# Designing a nanobody against an RNA-binding S4 domain protein

The target is an RNA-binding S4 domain-containing protein from Synechococcales: MAVRFELRPVAELALPAPRPQRDLHTVEASQRLDAVASAGFGLSRNRMATLIREGAVRINWKVVTSPSRELAVGERVQLEGRGELRVEGVSETKRGCWRIHLIRS

The starting nanobody, numbered sequentially like the target, is: QVQLQESGGGLVQPGGSLRLSCAASGRTSDIRRSSWFRQAPGKEREFVATAWYLSNVTFYADSVQGRFTVSRDNAKNTVYLQMNSLKPEDTAVYYCAIRSRVGYGGFQDYWGQGTQVTVSS

Backbone model:
């Protein structure tokens, strides 16, 4: 079906405008939340880790306070006041790092 | 718990400035984030600005970036929103929101009752 869902719902509800999306590609030494989110949101690794510890970050809408939590394909990382990253792809590089494809919105 | 009192709203001409205050009382020692939201008549509440206390990171909505500044006075447990270069589209009720750490690993949000800002010739 058409437009729905995402759609044409319905309906009577005014839908918010879609948020712009950007593809980001980064290579990190690990899939740790602090490393990936630092790259995706453009913050220093240390500042990102502090934000995580103080409750600013959710994975799939659940608060996560461990900077070392590893991300998997399909997970969404929300940073309050800044936006969301979706992990679209992860592959290991020849040097043992990780190439990570993120969608930022 | 935590109680919030906003003040500083009012009527101002386009191009003018206002400083909103949000004073927190009660158990304030575990505050981790303060935020400002606004709601214009007939519209959804929207994010304006946030300040994270440990990282010292601030974020602003695109519509206010460069014009609004969030700050705080820890001795008074008060957060401020300095609003410069005000435009008619900034007209709204402004709400302060505080996130506090509670227990191990938990967080609780608290909201003020709002203060009206009207930007009109």

All structures here are computer models, and their effects on binding are predicted, not measured.

## The CDR2 loop and nearby contacts

The binder's Trp52 rests against target Leu51, Glu54, Gly55, Ala56 and Glu80. With Trp52→Val, would binding get stronger?

Prediction: No, it would weaken sharply, leaving no reliable model of the complex. Valine is probably too small to cover the surface that tryptophan spans. The starting design remains the baseline, which changes only when a mutant beats it.

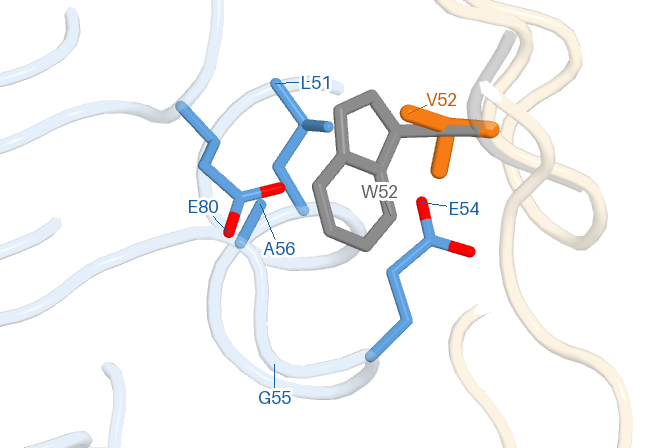
Trp52→Val overlaid on the baseline pose near target Leu51, Glu54 and Gly55, with the old side chain gray, the new orange and target residues blue. These views use one predicted model apiece and draw its polar contacts as dashes; some don't hold up in repeat predictions, and the text doesn't count them.

Binder Arg32 grazes target Glu54, while Leu54 and Ser55 hydrogen-bond to it. Ser55 also meets target Arg47, Thr50 and Leu51. Should we expect Arg32→Lys, Leu54→Arg and Ser55→Tyr to leave binding intact, or change it?

Prediction: Change it, much for the worse. No dependable pose emerges. Tyrosine may overcrowd serine's niche, though the three effects cannot be separated.

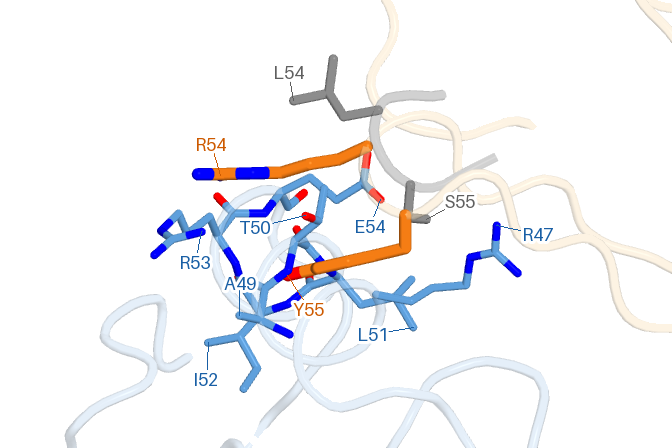
Ser55→Tyr and Leu54→Arg overlaid on the baseline pose near target Thr50, Leu51 and Glu54.

Binder Tyr53 makes a backbone hydrogen bond to target Glu54, and Val57 touches target Arg47 and Leu51. Are Tyr53→Phe, Ser55→Asp and Val57→Tyr likely to strengthen binding?

Prediction: No, they probably weaken it greatly, and the docking becomes uncertain. One plausible cause is repulsion between the new aspartate and target Glu54, which the serine hydrogen-bonded.

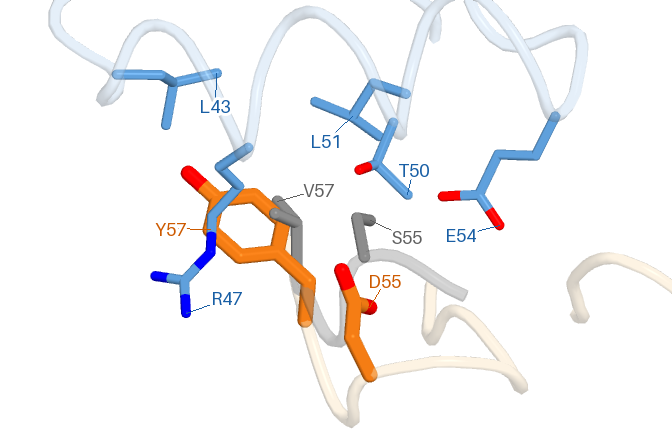
Ser55→Asp and Val57→Tyr overlaid on the baseline pose near target Arg47, Leu51 and Glu54.

## The two phenylalanine patches

Binder Phe59 lies against target Leu79, Gly81 and Arg82, and Phe107 against target Glu54, Gly55, Val63 and Thr65. Are Leu54→His, Phe59→Tyr and Phe107→Leu expected to increase affinity?

Prediction: No; a large decrease is expected, with no trustworthy pose. Leucine may cover the target less well than the flat ring of Phe107, but that substitution is not isolated.

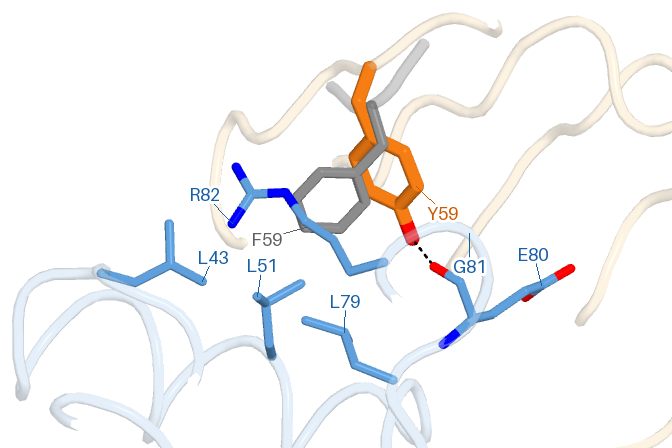
Phe59→Tyr beside target Leu79, Gly81 and Arg82.

If the same three binder positions carried Leu54→Trp, Phe59→Leu and Phe107→Met, would binding get stronger?

Prediction: No, it would fall steeply, and the binder finds no convincing placement. Both phenylalanine patches stay hydrophobic, so ring shape may matter, although the bulky tryptophan could also be responsible.

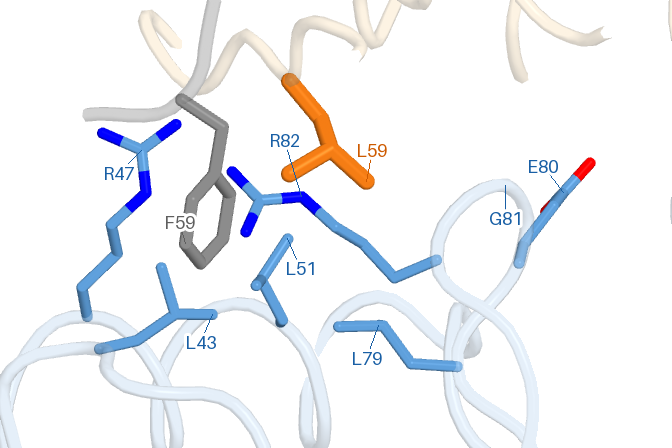
Phe59→Leu beside target Leu51, Leu79 and Arg82.

Should we expect Phe59→Tyr alone, adding a hydroxyl to the ring beside target Gly81, to preserve binding or change it?

Prediction: Preserve it, at about the same level. Tyrosine still touches target Gly81 and Arg82, and now contacts Glu80 and hydrogen-bonds to its backbone. Its contact with target Leu79 disappears, as does binder Tyr53's hydrogen bond, so gains and losses may cancel. The baseline keeps phenylalanine, and the earlier setback involving Tyr59 probably arose from its companions.

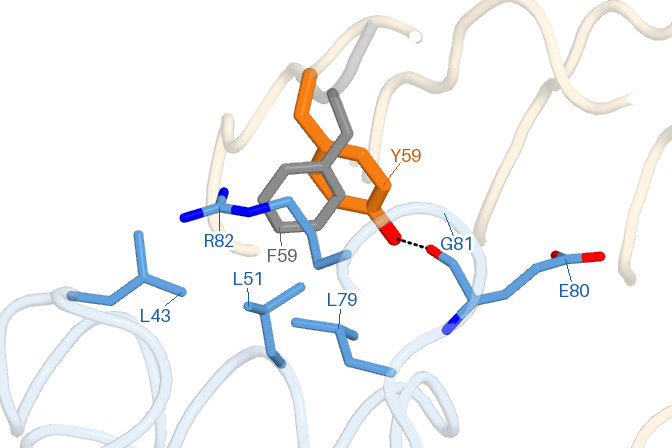
Phe59→Tyr beside target Glu80, Gly81 and Arg82.

## Around the target's helix and Glu80

Binder Tyr53 bonds to target Glu54 through the backbone, Val57 leans on target Arg47 and Leu51, and Arg101 has no lasting contact. Are Tyr53→Val, Val57→Ser and Arg101→Glu likely to strengthen binding?

Prediction: Yes, likely, and this mutant becomes the baseline. Val53 keeps the backbone bond, which needs no aromatic ring. Ser57 hydrogen-bonds to target Arg47, binder Phe59 now reaches target Leu51, and Glu101 remains out of contact. A hydroxyl may suit the neighboring arginine better than valine does, but the credit belongs to the group.

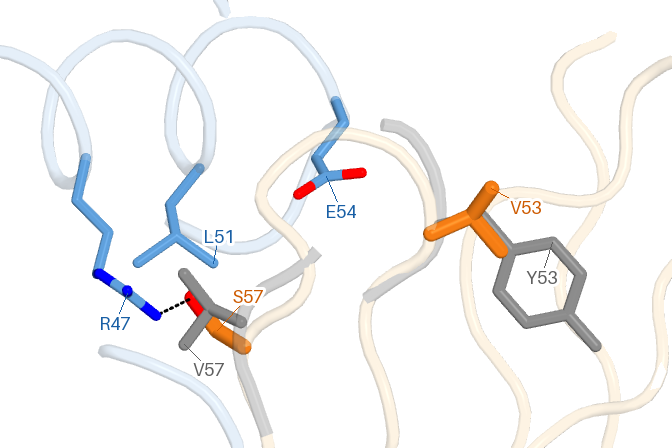
Val57→Ser and Tyr53→Val near target Arg47, Leu51 and Glu54.

Binder Arg32 brushes target Glu54, Ser55 hydrogen-bonds to it, and Phe59 spans target Leu51, Leu79, Gly81 and Arg82. Are Arg32→Tyr, Ser55→Ala and Phe59→Leu expected to raise affinity?

Prediction: No; a large drop is expected, and the pose is unresolved. Alanine lacks serine's hydrogen-bonding hydroxyl and leucine offers less surface than phenylalanine; any of the three changes could contribute.

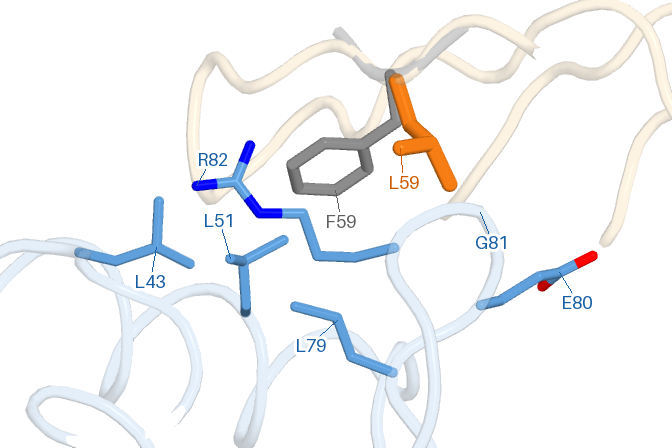
Phe59→Leu overlaid on the baseline pose near target Leu51, Leu79 and Arg82.

In this baseline, binder Arg99 forms a salt bridge with target Glu80 while sitting near the like-charged target Arg58. With Arg99→His, plus Leu54→Asn and Phe59→Asn at the contacts already described, would binding get stronger?

Prediction: No, it would be far weaker, with no settled arrangement. Asparagine seems a poor partner for the target leucines under Phe59, and histidine is unlikely to sustain the salt bridge.

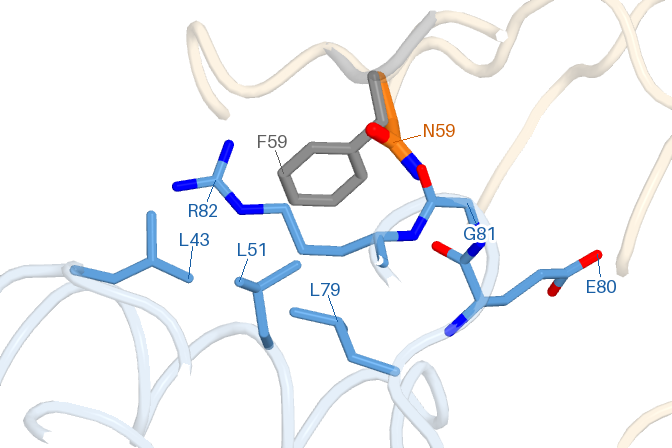
Phe59→Asn overlaid on the baseline pose near target Leu51, Leu79 and Gly81.

Binder Thr50 only skims target Glu80, Asn56 has no regular partner, and Arg99 supplies the salt bridge. Should we expect Thr50→Arg, Asn56→Gln and Arg99→Tyr to leave binding intact?

Prediction: No, they change it much for the worse, and the complex cannot be modelled reliably. Arginine at position 50 might complement target Glu80, but any benefit may be outweighed by crowding or by losing Arg99.

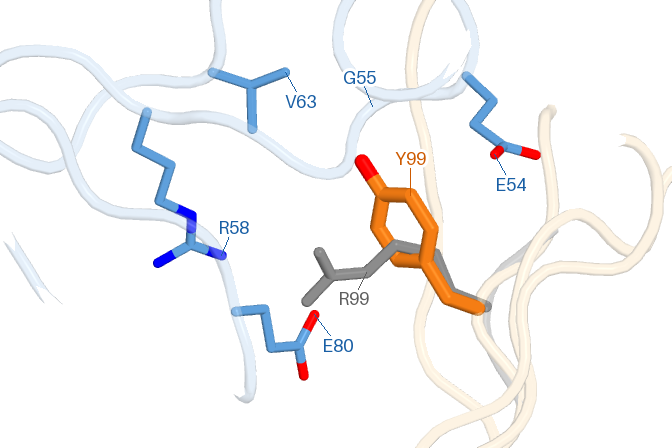
Arg99→Tyr overlaid on the baseline pose near target Gly55, Arg58 and Glu80.

## CDR3 and the rim of the interface

Binder Gly106, next to Phe107, makes no sustained contact with the target. Is Gly106→Val likely to strengthen binding?

Prediction: Yes, likely, and valine joins the baseline. It makes no sustained contact either, so contacts do not explain the gain. Replacing flexible glycine might steady the loop.

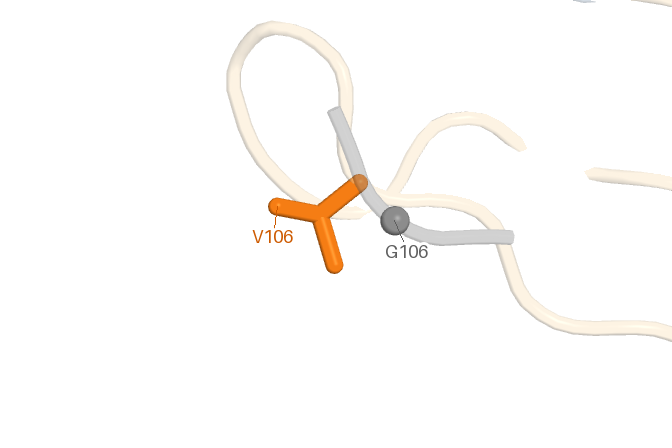
Gly106→Val, with no target residue close enough to be drawn.

Binder Arg33 forms a salt bridge with target Glu80, Asn56 now grazes target Arg47, and Tyr104 rests on target Arg53. Are Arg33→Gly, Asn56→Gly and Tyr104→Pro expected to increase affinity?

Prediction: Yes, an increase is expected, and all three enter the baseline. None of the new residues holds a steady target contact, so the salt bridge appears dispensable here. The contacts offer no explanation; glycine and proline may favor better loop shapes.

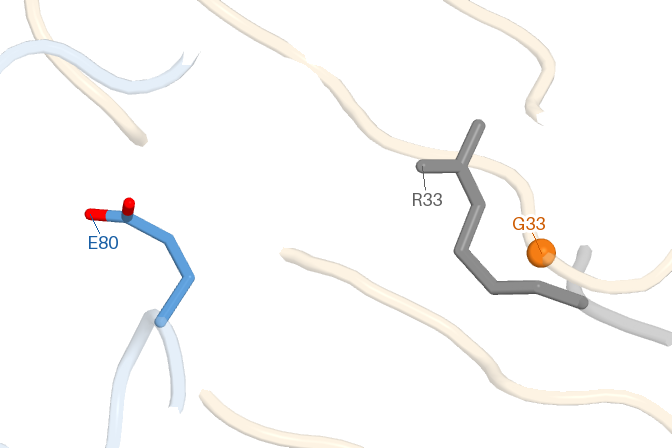
Arg33→Gly near target Glu80.

Binder Arg99 now hydrogen-bonds to the backbone of target Gly55, still near target Arg58. Leu54 remains against target Glu54, and Phe59 on its leucine patch. With Leu54→Glu, Phe59→Asp and Arg99→Glu, would binding get stronger?

Prediction: No, it would weaken drastically, leaving the placement in doubt. Glu99 could in principle attract target Arg58, but the other two acids land beside a glutamate and on hydrophobic surface, both probably unfavorable.

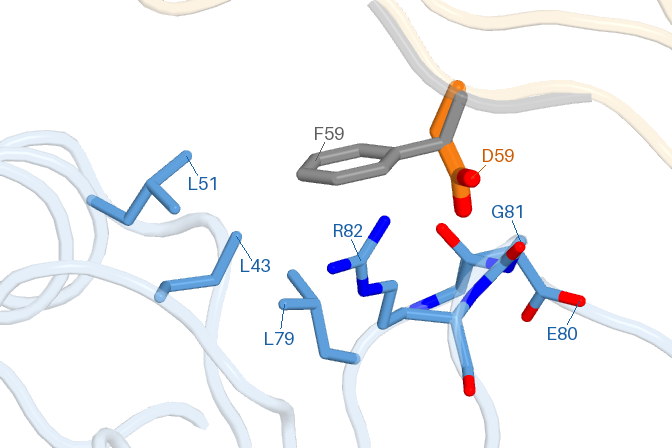
Phe59→Asp overlaid on the baseline pose near target Leu51, Leu79 and Glu80.

Binder Leu54 touches target Glu54, while Arg99 and Phe107 both meet target Gly55. Should we expect Leu54→Gln, Arg99→Ser and Phe107→Tyr to leave binding intact, or change it?

Prediction: Change it, greatly for the worse, with no credible pose. Serine is probably too short to replace arginine's hydrogen bond, and tyrosine's hydroxyl may fit poorly, though neither is tested alone.

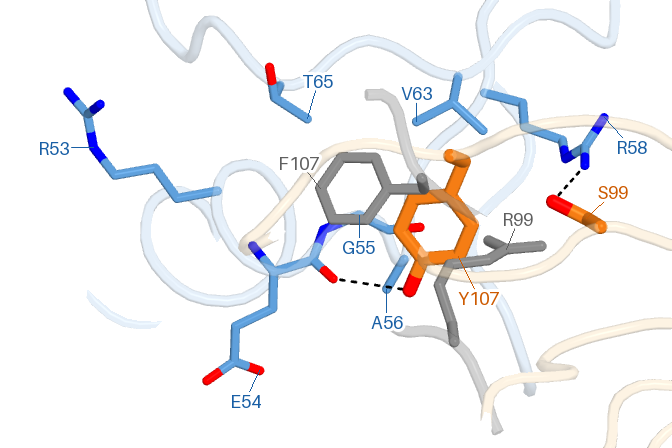
Phe107→Tyr and Arg99→Ser near target Gly55, Arg58 and Val63.

Binder Ser55 and Arg99 hydrogen-bond to target Glu54 and Gly55 respectively, and Gly105 just reaches target Thr65. Are Ser55→Ile, Arg99→Tyr and Gly105→His likely to strengthen binding?

Prediction: No, they probably weaken it severely, and no clear binding mode remains. Isoleucine adds bulk against the target helix and removes a hydroxyl, one possible cause among several.

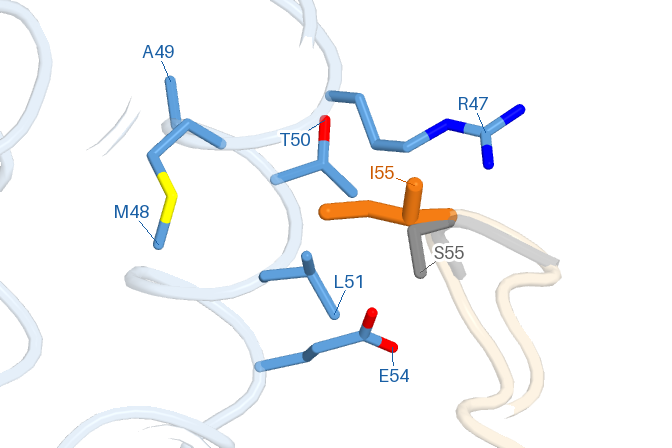
Ser55→Ile overlaid on the baseline pose near target Thr50, Leu51 and Glu54.

Binder Leu54 lies against target Glu54, and Gly105 and Phe107 share target Thr65. Are Leu54→Ile, Gly105→Ala and Phe107→Pro expected to increase affinity?

Prediction: No; a steep decrease is expected, without a dependable complex. Proline both removes the aromatic ring and constrains the backbone, making it a reasonable but unproven suspect.

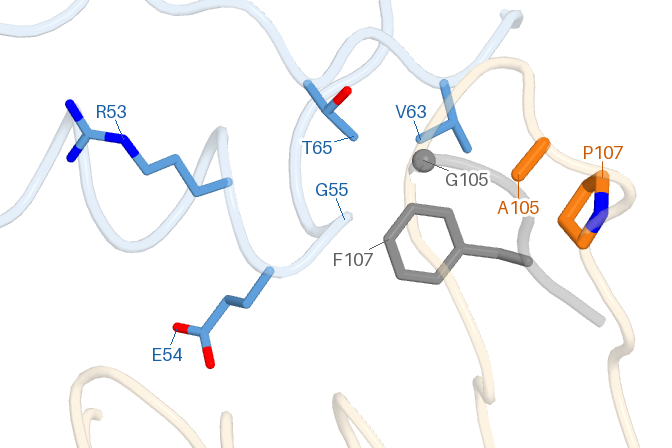
Phe107→Pro and Gly105→Ala overlaid on the baseline pose near target Gly55, Val63 and Thr65.

## The residues surrounding target Glu54

Binder Arg32 now sits against target Glu54. With Arg32→Phe alone, would binding get stronger?

Prediction: No, it would be much weaker, and the pose becomes unreliable. A rigid, nonpolar ring probably fits poorly beside this carboxylate, where a polar side chain is more at home.

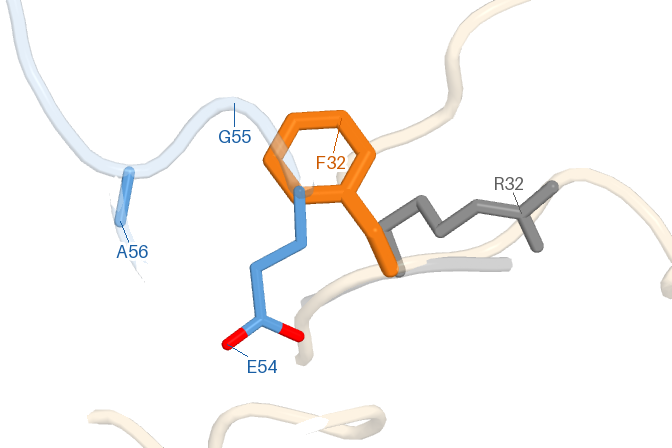
Arg32→Phe overlaid on the baseline pose near target Glu54, Gly55 and Ala56.

Binder Trp52 covers target Leu51, Glu54, Gly55 and Ala56, with Gly105 and Phe107 over by target Thr65. Should we expect Trp52→Tyr, Gly105→Thr and Phe107→Glu to preserve binding or change it?

Prediction: Change it, far for the worse, with no consistent docking. Tyrosine may not fill tryptophan's space, and Glu107 could repel target Glu54.

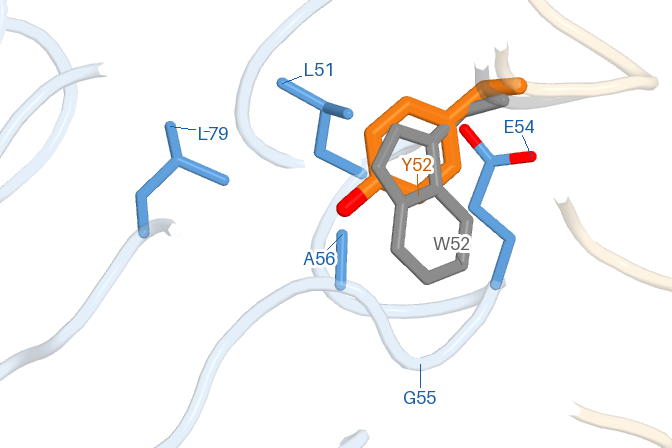
Trp52→Tyr overlaid on the baseline pose near target Leu51, Glu54 and Ala56.

Binder Arg32, Val53 and Leu54 all meet target Glu54, the latter two through backbone hydrogen bonds. Are Arg32→Ser, Val53→Lys and Leu54→His likely to strengthen binding?

Prediction: No, they are probably neutral, and the baseline stands. Ser32 touches target Glu54 and hydrogen-bonds to its backbone, Lys53 and His54 retain their backbone bonds, and binder Asp109 gains a salt bridge with target Arg58. Position 32 thus seems not to require a positive charge, and backbone bonding may explain the tolerance at 53 and 54. With both His54 and Tyr59 tolerated elsewhere, suspicion in their shared mutant falls on Phe107→Leu, although the backgrounds differ.

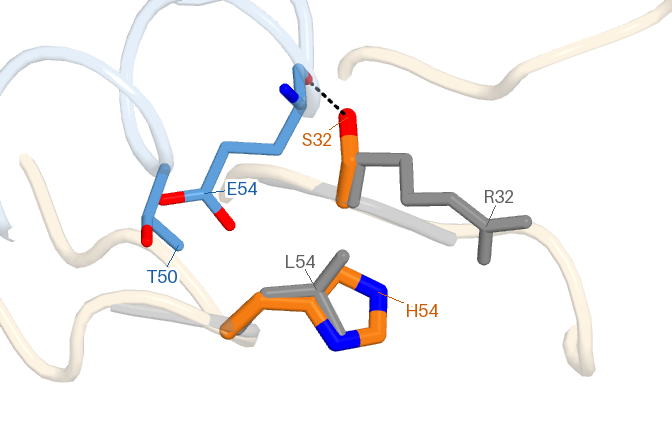
Leu54→His and Arg32→Ser near target Thr50 and Glu54.

## What the target asks of a binder

The best design carries Arg33→Gly, Tyr53→Val, Asn56→Gly, Val57→Ser, Arg101→Glu, Tyr104→Pro and Gly106→Val. It has a confidently modelled interface and is predicted to bind far better than the start.

Its sequence is: QVQLQESGGGLVQPGGSLRLSCAASGRTSDIRGSSWFRQAPGKEREFVATAWVLSGSTFYADSVQGRFTVSRDNAKNTVYLQMNSLKPEDTAVYYCAIRSEVGPGVFQDYWGQGTQVTVSS

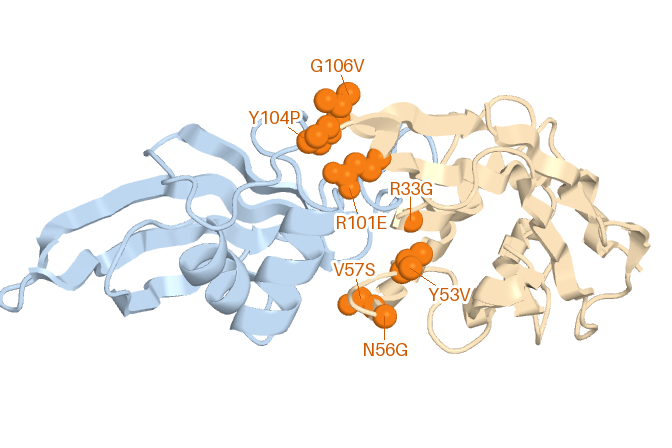
The final complex, with the target pale blue, the binder pale orange and side chains that differ from the start as orange spheres.

The predictions favor a binder that surrounds target Glu54 with hydrogen bonds and covers the neighboring surface with aromatic rings. On the binder, that means tryptophan at 52 over target Leu51 through Ala56, phenylalanine or tyrosine at 59 by target Gly81 and Arg82, and phenylalanine at 107 by target Val63 and Thr65. Framework Phe47, never varied, rests on target Glu80 and Gly81.

Binder positions 53 and 54 bond through the backbone and accept some variety, while position 32 appears to prefer a polar side chain. Ser55's small hydroxyl and Arg99's long hydrogen-bonding reach look worth keeping, although they, like Phe107, were only replaced alongside other residues.

The predictions argue against shrinking Trp52 or placing phenylalanine at 32 and, less firmly, against acids near target Glu54 or small polar residues at 59. They favor keeping the central contacts and varying the surrounding loop positions, where even giving up a salt bridge can accompany a predicted gain.